A binder for this target has to cover two kinds of surface at once. One part is greasy, with aromatic rings and small aliphatic side chains. The other is the rim of a β-sheet, where exposed backbone needs hydrogen-bonding partners and several arginines and lysines carry positive charge. The target is a PPOX class F420-dependent oxidoreductase from Actinomycetota, and the binder is a 69-residue miniprotein.

Target sequence: MAISDDARTLLEQPLFASLATIGPDGHPQVTVVWLHVEGDHVVFNTAEGRAKHRNMAADPRVTILLLDPANGYRYAELRGTVAMTTEGGDAGIDALAQKYLGTDYPFQRDGEVRVQCLMSIDSEHWMG
Starting binder sequence: QEETKAEREFDAKKPVIVPGLAEMQKELQPAIDEFKANGKKDAEKLEEKFRKIFDKYRPYGFSGFDEFN

Computed backbone of the complex, before any changes:
């Protein structure tokens, strides 16, 4: 589905976000990620071998929570499905770092393979 | 003494104030500003500051730096 204007407004800001993935026993794992928007996709990036990478490979359903920095009681819950590729992974984490830090990603580990994550939105829920 | 009152008890008549991602991000900003002012040269120092602050926020339910991105 298309991303709403309200969600785009939050997603275009350099906000830290919570990403929930479905773990192997059905227990969710929550981690902190950076986001941006490409068309109607929410885009984030991770690395091969992370638990979230394995989780999303096994079950691509994810939830993102974004808090509105202007109103701490307002938030968006975005539910969707992720498609992952290593193609463009380094460029992807660098693009996120340019948004959040103003520079290319300074934390990449030797031998680390970055994974571009394109999330299609299935639903949006707003509180506040 | 890292526990918040929200972790020990809840009172529906009083809002619970817990540091969130916005507060963590604000705390990281001086490290980002210093990194940029120093010509973006000292990624190890920036990482040390990120790790320290991520670790500070783990008791509030946030993942650590190793799971970041």
């Amino acid at each position: 589905m298309a991303i709403s204007d309200d969600a785009r407004t939050l997603l275009e800001q350099p906000l830290f976000a919570s990403l929930a993935t479905i773990g192997p026993d059905g227990h969710p794992q929550v981690t902190v990620v950076w986001l941006h928007v490409e068309g109607d996709h929410v885009v984030f990036n991770t690395a091969e071998g992370r638990a979230k990478h394995r989780n999303m490979a096994a079950d691509p359903r994810v939830t993102i929570l974004l808090l509105d920095p202007a109103n701490g009681y307002r938030y968006a819950e975005l539910r969707g499905t992720v498609a992952m590729t290593t193609e463009g992974g380094d460029a992807g984490i660098d693009a996120l770092a340019q948004k959040y830090l103003g520079t290319d990603y300074p934390f990449q580990r030797d031998g680390e393979v970055r994974v571009q994550c394109l999330m299609s939105i299935d639903s949006e829920h707003w509180m506040g | 003494q890292e526990e918040t009152k929200a972790e020990r008890e809840f009172d529906a008549k009083k809002p619970v104030i817990v540091p969130g991602l916005a507060e963590m991000q604000k705390e990281l900003q001086p490290a980002i500003d210093e990194f940029k002012a120093n010509g973006k040269k000292d990624a190890e120092k920036l990482e040390e500051k990120f790790r320290k602050i991520f670790d500070k926020y783990r008791p509030y339910g946030f993942s650590g730096f190793d799971e970041f991105n």

The starting binder met the site with two helices and a C-terminal tail. From helix 1, L21, M24 and L28 packed on the target's F16, and from helix 2, L46, E47 and F50 packed on its F107. The tail, from S63 to N69, ran beside the target strand containing T31 and V32 and ended near W34. All structures and binding effects described here are a prediction model's reasonable estimates, not laboratory measurements. Each variant was built on the current lead and replaced it only if its predicted affinity was higher.

The first variant carried F50V and S63V. In the lead, F50 on helix 2 packed on the target's F107, while S63 in the tail packed on T31 and its side chain hydrogen-bonded to the backbone of V32. Predicted affinity was much lower, so the lead stayed. V50 had no steady contact with the target, and V63 kept T31 but lost the hydrogen bond. Valine was probably too short to replace the phenylalanine ring at F107, though the two effects can't be separated.

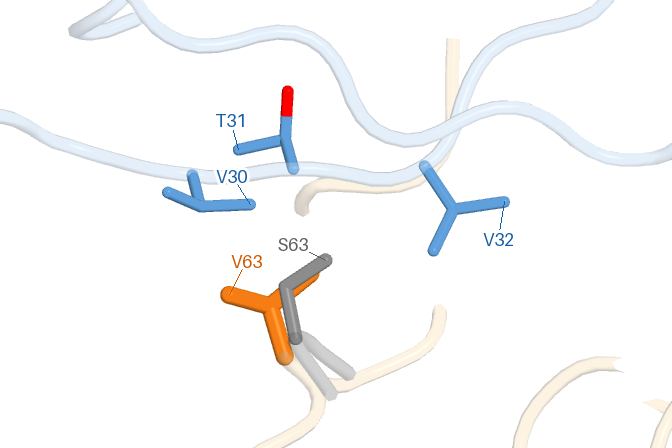
With the old side chain in gray, the new one in orange and the target in blue, S63V is shown beside target residues V30, T31 and V32. Throughout, dashed lines are the polar contacts of just the one model drawn; the text follows the consensus of the predictions, so the two can differ.

The next variant combined K36E with S63A. K36, late in helix 1, only grazed the target's L101; S63 had the contacts just described. Predicted affinity was about the same, and the lead was kept. E36 still grazed L101, and A63 still packed on T31 without the hydrogen bond to V32. This suggests that the serine's hydrogen bond contributed little, unless K36E offset its loss.

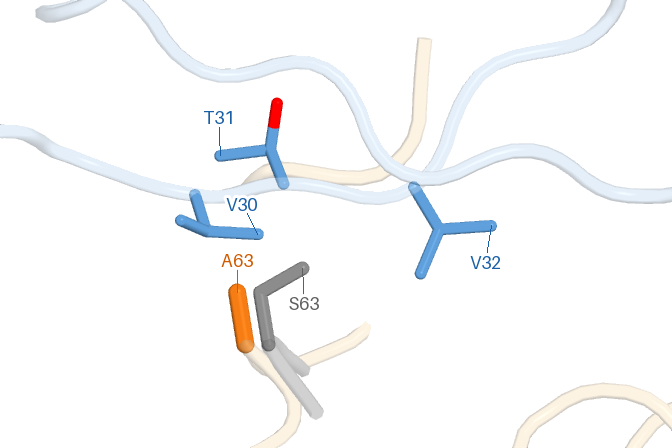
S63A beside target residues V30, T31 and V32.

Another variant held three helix 1 replacements: L21N, Q25R and K36F. L21 packed on the target's F16, A17 and V32. Q25 packed on L15 and F16, and its side chain hydrogen-bonded to the backbone of P14 and F16. K36 grazed L101. The model put predicted affinity much lower, and the lead was unchanged. N21 gained a hydrogen bond to target S18 but kept only F16 from the old packing, R25 kept part of its network, and F36 packed on L101 and G102. A likely cost was the polar asparagine in a greasy spot, though the replacements were not tested apart.

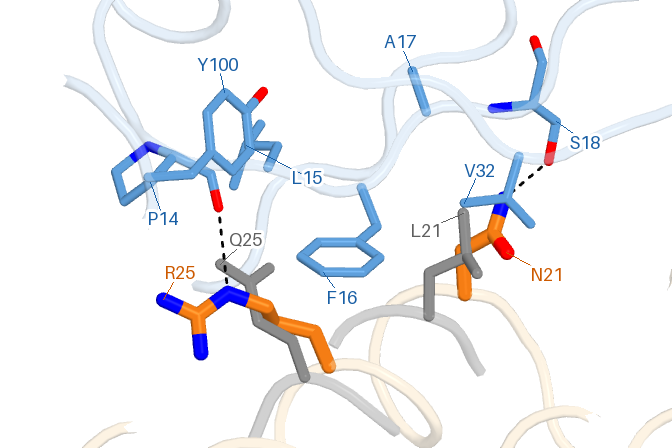
L21N and Q25R near target residues P14, L15, F16, A17 and S18.

Q25R returned in a variant with F68E. F68, in the tail, packed on the target's F16, V32 and W34, and its backbone hydrogen-bonded to R50. Predicted affinity was again much lower, and the lead held. The model gave no trustworthy placement for this variant, so its contacts can't be read. A charged glutamate is a plausible misfit among those hydrophobic target residues, but Q25R may have contributed.

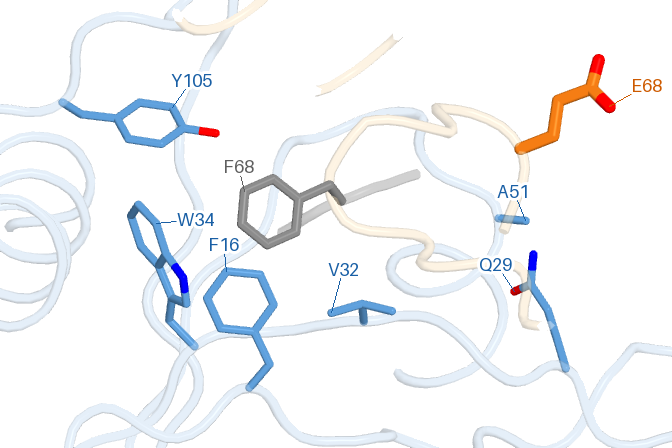
F68E, laid onto the earlier design's pose, near target residues F16, V32 and W34.

F50M, E67P and N69D came together next. F50 packed on target F107. E67 packed on T31, and its backbone hydrogen-bonded to K52. N69, the last residue, packed on W34 and I93, hydrogen-bonded through its side chain to the backbone of W34, and made backbone hydrogen bonds to V32, T46, R50 and K52. Expected binding fell a long way, leaving the lead in place. M50 still reached F107, but the binder shifted: D69 kept only a backbone hydrogen bond to R50, and P67 moved to R50 and Y105. The loss of N69's network probably mattered, though P67 could have caused the shift.

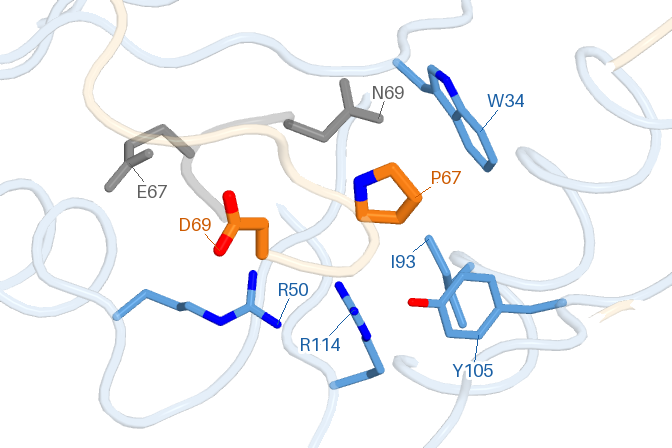
E67P and N69D, with the old binder laid onto the new pose, near target residues W34, R50, I93 and Y105.

The following variant had F54Y and K56E, both on helix 2. F54 packed on the target's F16 and V32, while K56 had no steady contact. Predicted affinity was lower, and the lead remained. Y54 only grazed F16 and V32, and S63 lost its hydrogen bond to the backbone of V32. The added hydroxyl may have suited this greasy contact poorly; E56 still touched nothing steadily.

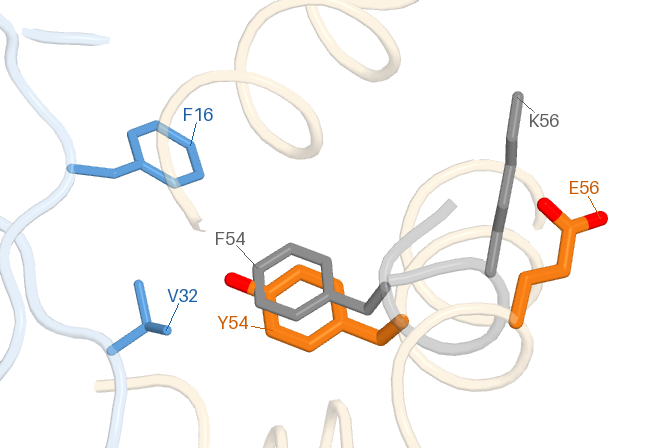
F54Y and K56E, with target residues F16 and V32.

L28E, E47N and E67K were then combined. On helix 1, L28 packed on target F16; on helix 2, E47 packed on F107; in the tail, E67 packed on T31 and hydrogen-bonded through its backbone to K52. The result was a much lower predicted affinity, with no change of lead. No reliable pose came out, so the new contacts are unknown. Placing a charged glutamate against F16 is one likely problem among three possible ones.

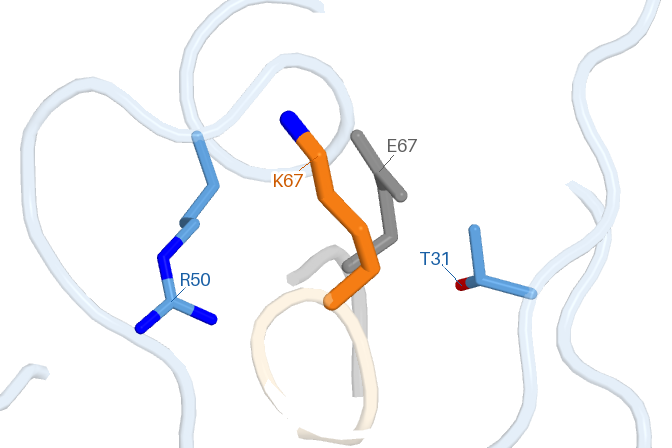
E67K near target residues T31 and R50.

A variant with S63G and F65L changed two tail positions. S63 packed on the target's T31 and hydrogen-bonded to the backbone of V32, and F65 packed on F107. Predicted affinity came out lower, so the lead was retained. Neither G63 nor L65 made a steady contact. The smaller, non-aromatic leucine probably could not replace the phenylalanine against F107, though S63G changed at the same time.

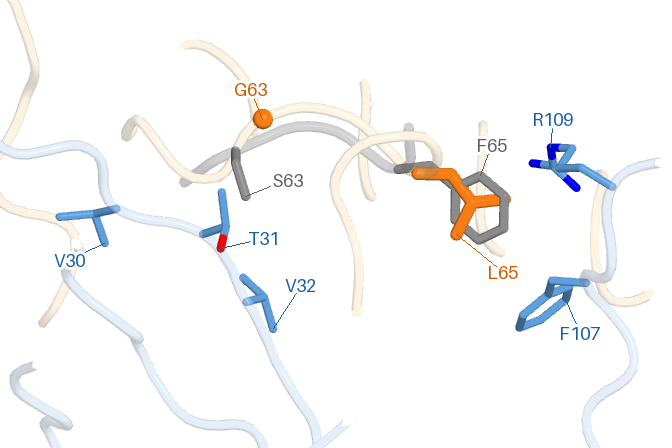
S63G and F65L near target residues T31, V32 and F107.

M24G, Q25Y and F65M formed the next set. M24 packed on target F16, Q25 packed on L15 and F16 and hydrogen-bonded to the backbone of P14 and F16, and F65 packed on F107. Predicted affinity was lower here too, and the lead stood. G24 touched nothing steadily, Y25 packed on L15, F16 and P69, and M65 kept F107. Nearby, L21 lost its packing on F16, A17 and V32. Removing the methionine side chain plausibly weakened the helix's greasy face, but the bulkier Y25 may also have disturbed it.

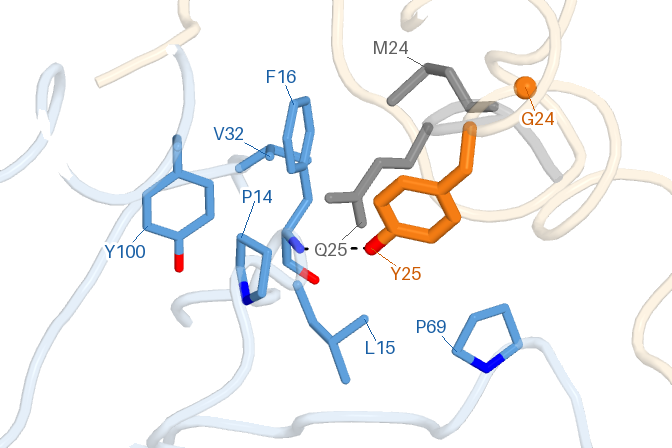
M24G and Q25Y near target residues L15, F16, V32 and P69.

Q25A, E47Q and F62Y followed. Q25 had the contacts with P14, L15 and F16 already described, E47 packed on the target's F107, and F62, in the loop before the tail, grazed S18 and V32. Predicted affinity was essentially unchanged, and the lead was not replaced. A25 kept only its packing on F16, Q47 still packed on F107, and Y62 had no steady contact. The hydrogen bonds of Q25 therefore seemed dispensable in this combination, perhaps because M24 and I32 gained packing on V32 and F16.

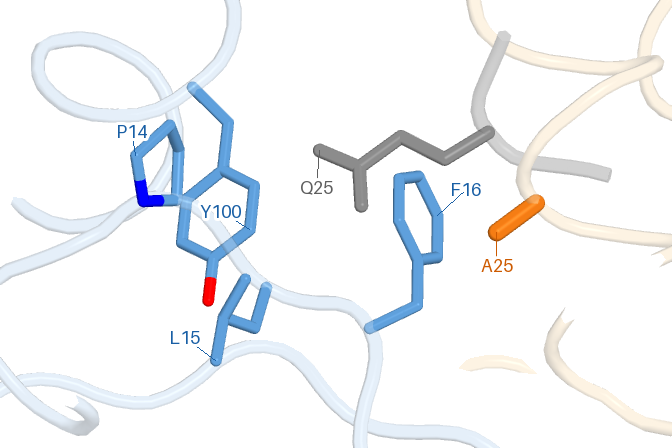
Q25A near target residues P14, L15 and F16.

One variant paired K40M with F50K. K40, in the loop between the helices, packed on target T103, and its side chain hydrogen-bonded to the backbone of G102. F50 packed on F107. Modelled binding was much weaker, and the lead did not change. The pose was too uncertain to read. Lysine at position 50 would set a positive charge where a greasy ring had packed, which probably hurt, but the loss of K40 could have done so too.

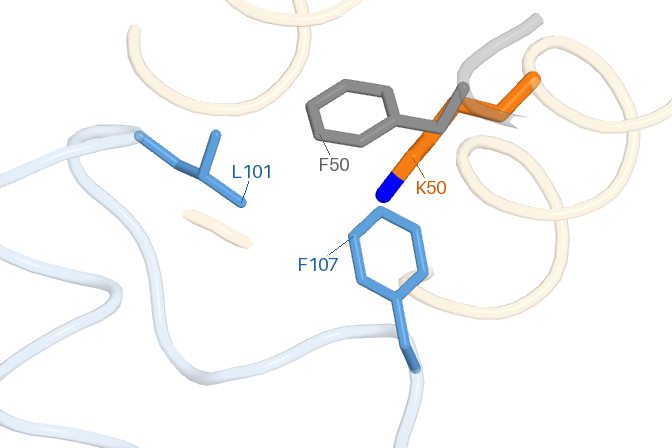
F50K, laid onto the earlier design's pose, near target residues L101 and F107.

S63I, D66E and E67R altered three tail residues. S63 touched T31 and V32 as before, D66 formed a salt bridge with the target's R109, and E67 packed on T31 with a backbone hydrogen bond to K52. Predicted affinity dropped sharply, and the lead was kept. I63 still packed on T31, E66 only grazed R50 and R109, and R67 kept just the backbone hydrogen bond. F68 and N69 also lost backbone hydrogen bonds. Swapping a negative for a positive charge near K52 was probably unfavorable, though the share of each replacement is unknown.

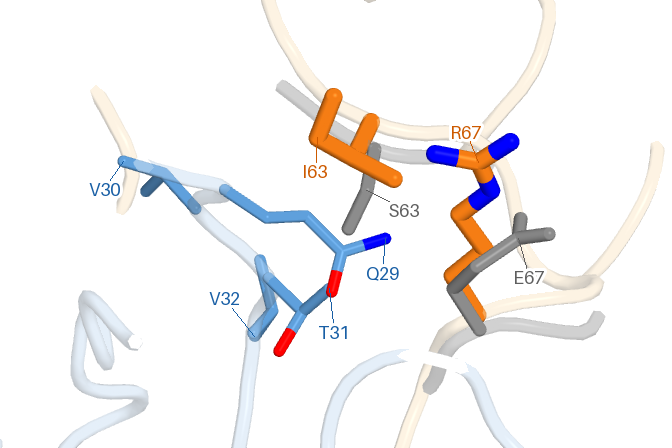
S63I and E67R near target residues Q29, V30, T31 and V32.

The next variant joined L28V, K36L and F68N. L28 packed on the target's F16, K36 grazed L101, and F68 packed on F16, V32 and W34 with a backbone hydrogen bond to R50. Predicted affinity was far lower, so the lead carried on. The model again offered no dependable pose. Asparagine is smaller and more polar than phenylalanine, so it was probably a poor partner for that pocket, but L28V also trimmed a greasy contact.

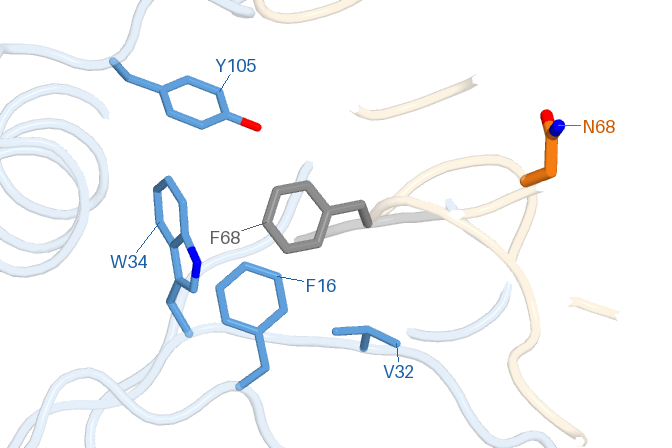
F68N, laid onto the earlier design's pose, near target residues F16, V32 and W34.

I32F and E67I were tried together. I32, on helix 1, packed on the target's L101, and E67 packed on T31 while its backbone hydrogen-bonded to K52. The prediction was again for much weaker binding, and the lead survived. With no reliable pose, the contacts can't explain the result. One possibility is that isoleucine gave up a negative charge near K52; another is that the larger F32 fitted badly.

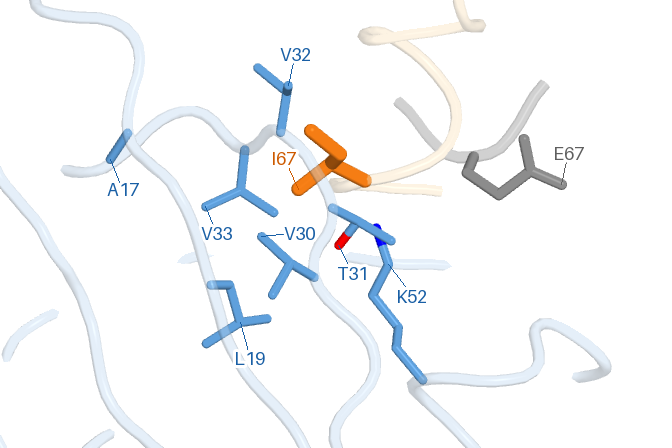
E67I, laid onto the earlier design's pose, near target residues T31 and K52.

A variant then brought F35Y, D66N and E67D. F35, on helix 1, packed on target T103; D66 formed its salt bridge with R109; and E67 packed on T31 with a backbone hydrogen bond to K52. Predicted affinity was higher, so this variant became the current lead, and all three replacements were carried forward. Y35 packed on T103 and P106. N66 hydrogen-bonded to R109 with its side chain and to R50 with its backbone, while D67 kept both of E67's contacts. The added contacts may explain the gain, but it can't be assigned to one replacement.

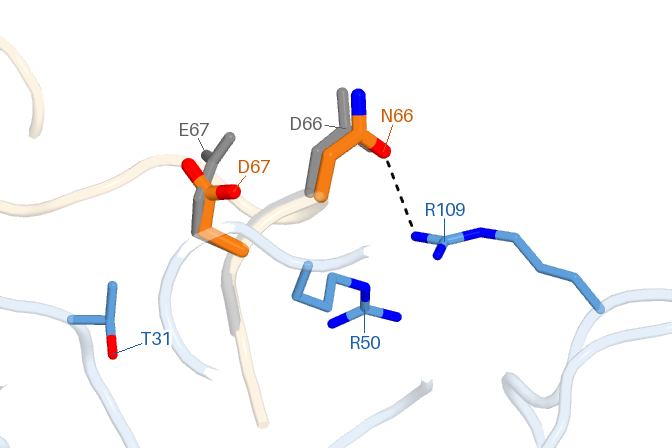
D66N and E67D near target residues T31, R50 and R109.

On that new lead, A12K and K13L were placed early in helix 1, where neither A12 nor K13 had a steady contact with the target. Predicted affinity was much higher, so this variant took over as the current lead with both replacements. K12 still touched nothing steadily, and L13 only grazed the target's P28. However, the binder shifted: E3 formed a salt bridge with R79, T4 packed on I22 and K5 packed on G26. These new contacts probably helped, but the direct contacts of K12 and L13 don't explain why the pose moved.

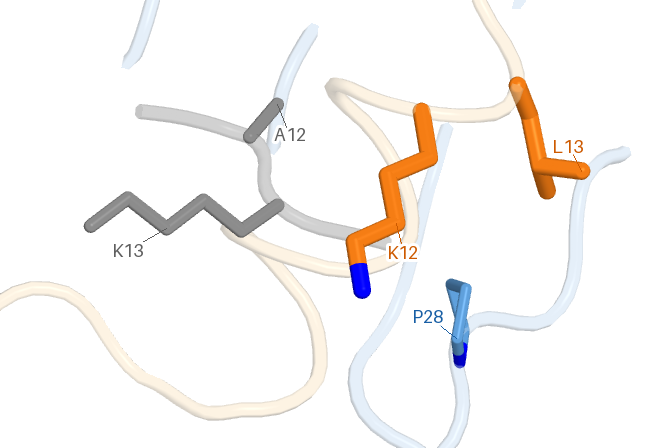
A12K and K13L, with the old binder laid onto the new pose, near target residue P28.

T4H, E47Q and F62L were built on this lead. T4, near the N-terminus, packed on the target's I22; E47 packed on F107; and F62 now packed on V30 and V32. Predicted affinity was much the same, and the lead was not replaced. H4 had no steady contact, Q47 kept F107, and L62 kept V32 but not V30. E3 also lost its salt bridge with R79. Small gains, including S63 packing on T31, may have balanced these losses.

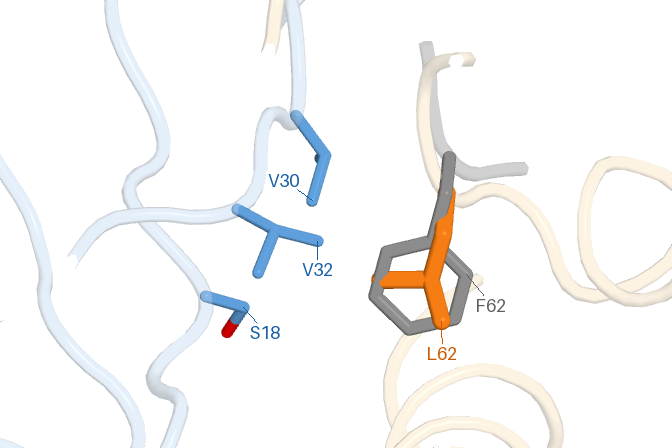
F62L near target residues S18, V30 and V32.

A further variant contained E7D, L21N and N69Q. E7, on helix 1, packed on the target's R79 and formed a salt bridge with it. L21 now packed on A17 and L67. N69 held its tail network around V32, W34, T46, R50 and I93. Predicted affinity was much lower, and the lead stayed as it was. D7 lost R79, N21 moved to L15 and F16, and Q69 kept W34 and I93 but lost its hydrogen bonds to V32 and W34. The pose shifted, and E3, T4 and K5 lost their contacts. The shorter D7 may not have reached R79, but the three effects are entangled.

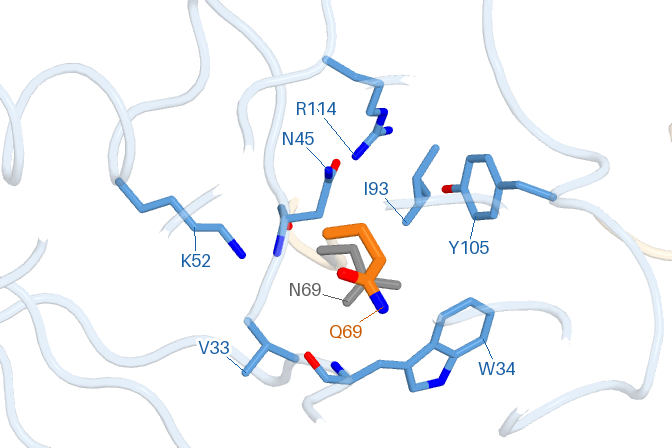
N69Q near target residues W34, I93, Y105 and R114.

The overall best was the lead carrying F35Y, D66N, E67D, A12K and K13L, with a much higher predicted affinity than the starting binder.

Final binder sequence: QEETKAEREFDKLKPVIVPGLAEMQKELQPAIDEYKANGKKDAEKLEEKFRKIFDKYRPYGFSGFNDFN

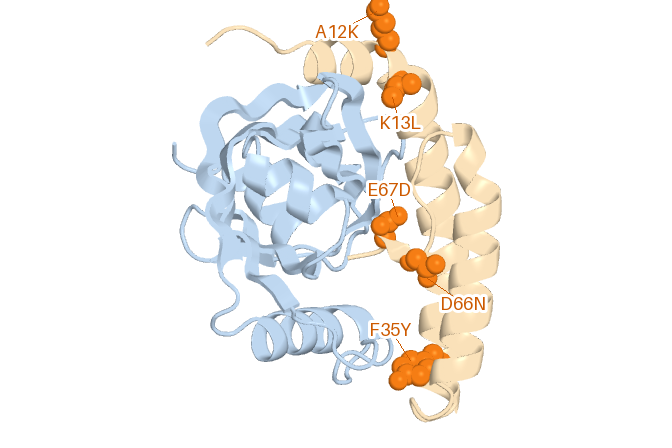
The whole final complex, with the target in pale blue, the binder in pale orange, and the side chains that differ from the start as orange spheres.

For this target, the predictions favor a binder with a greasy helical face, an aromatic-rich tail and well-placed polar ends. L21, M24 and L28 should stay hydrophobic to cover the target's F16, A17, V32 and L67; polar, charged or trimmed versions appeared only in weaker variants, always alongside other changes. F50 and F65 suit F107, and F68 suits F16, V32 and W34. Their replacements also fared worse, even where methionine kept the F107 contact, so contact alone is no guarantee.

At the tail, N69 is best left alone, since both aspartate and glutamine cost part of its hydrogen-bond network. Position 67 favors a short acid near K52: aspartate was in an improved variant, while proline, lysine, arginine and isoleucine were all in much weaker ones. N66 can hydrogen-bond to R109 without a full charge. At the other end of the site, E3 and E7 suit the positive R79, and a pose that brings the N-terminus onto I22 and G26 looks valuable.

Some positions are more forgiving. Alanine was tolerated at 25 and 63, glutamine at 47, and tyrosine or leucine at 62, at least in the combinations tried. The main things to avoid are charge against the greasy patches, positive charge near K52, and changes that pull the tail or N-terminus away. Because most replacements were tested in groups, these are best treated as leads for single-replacement tests.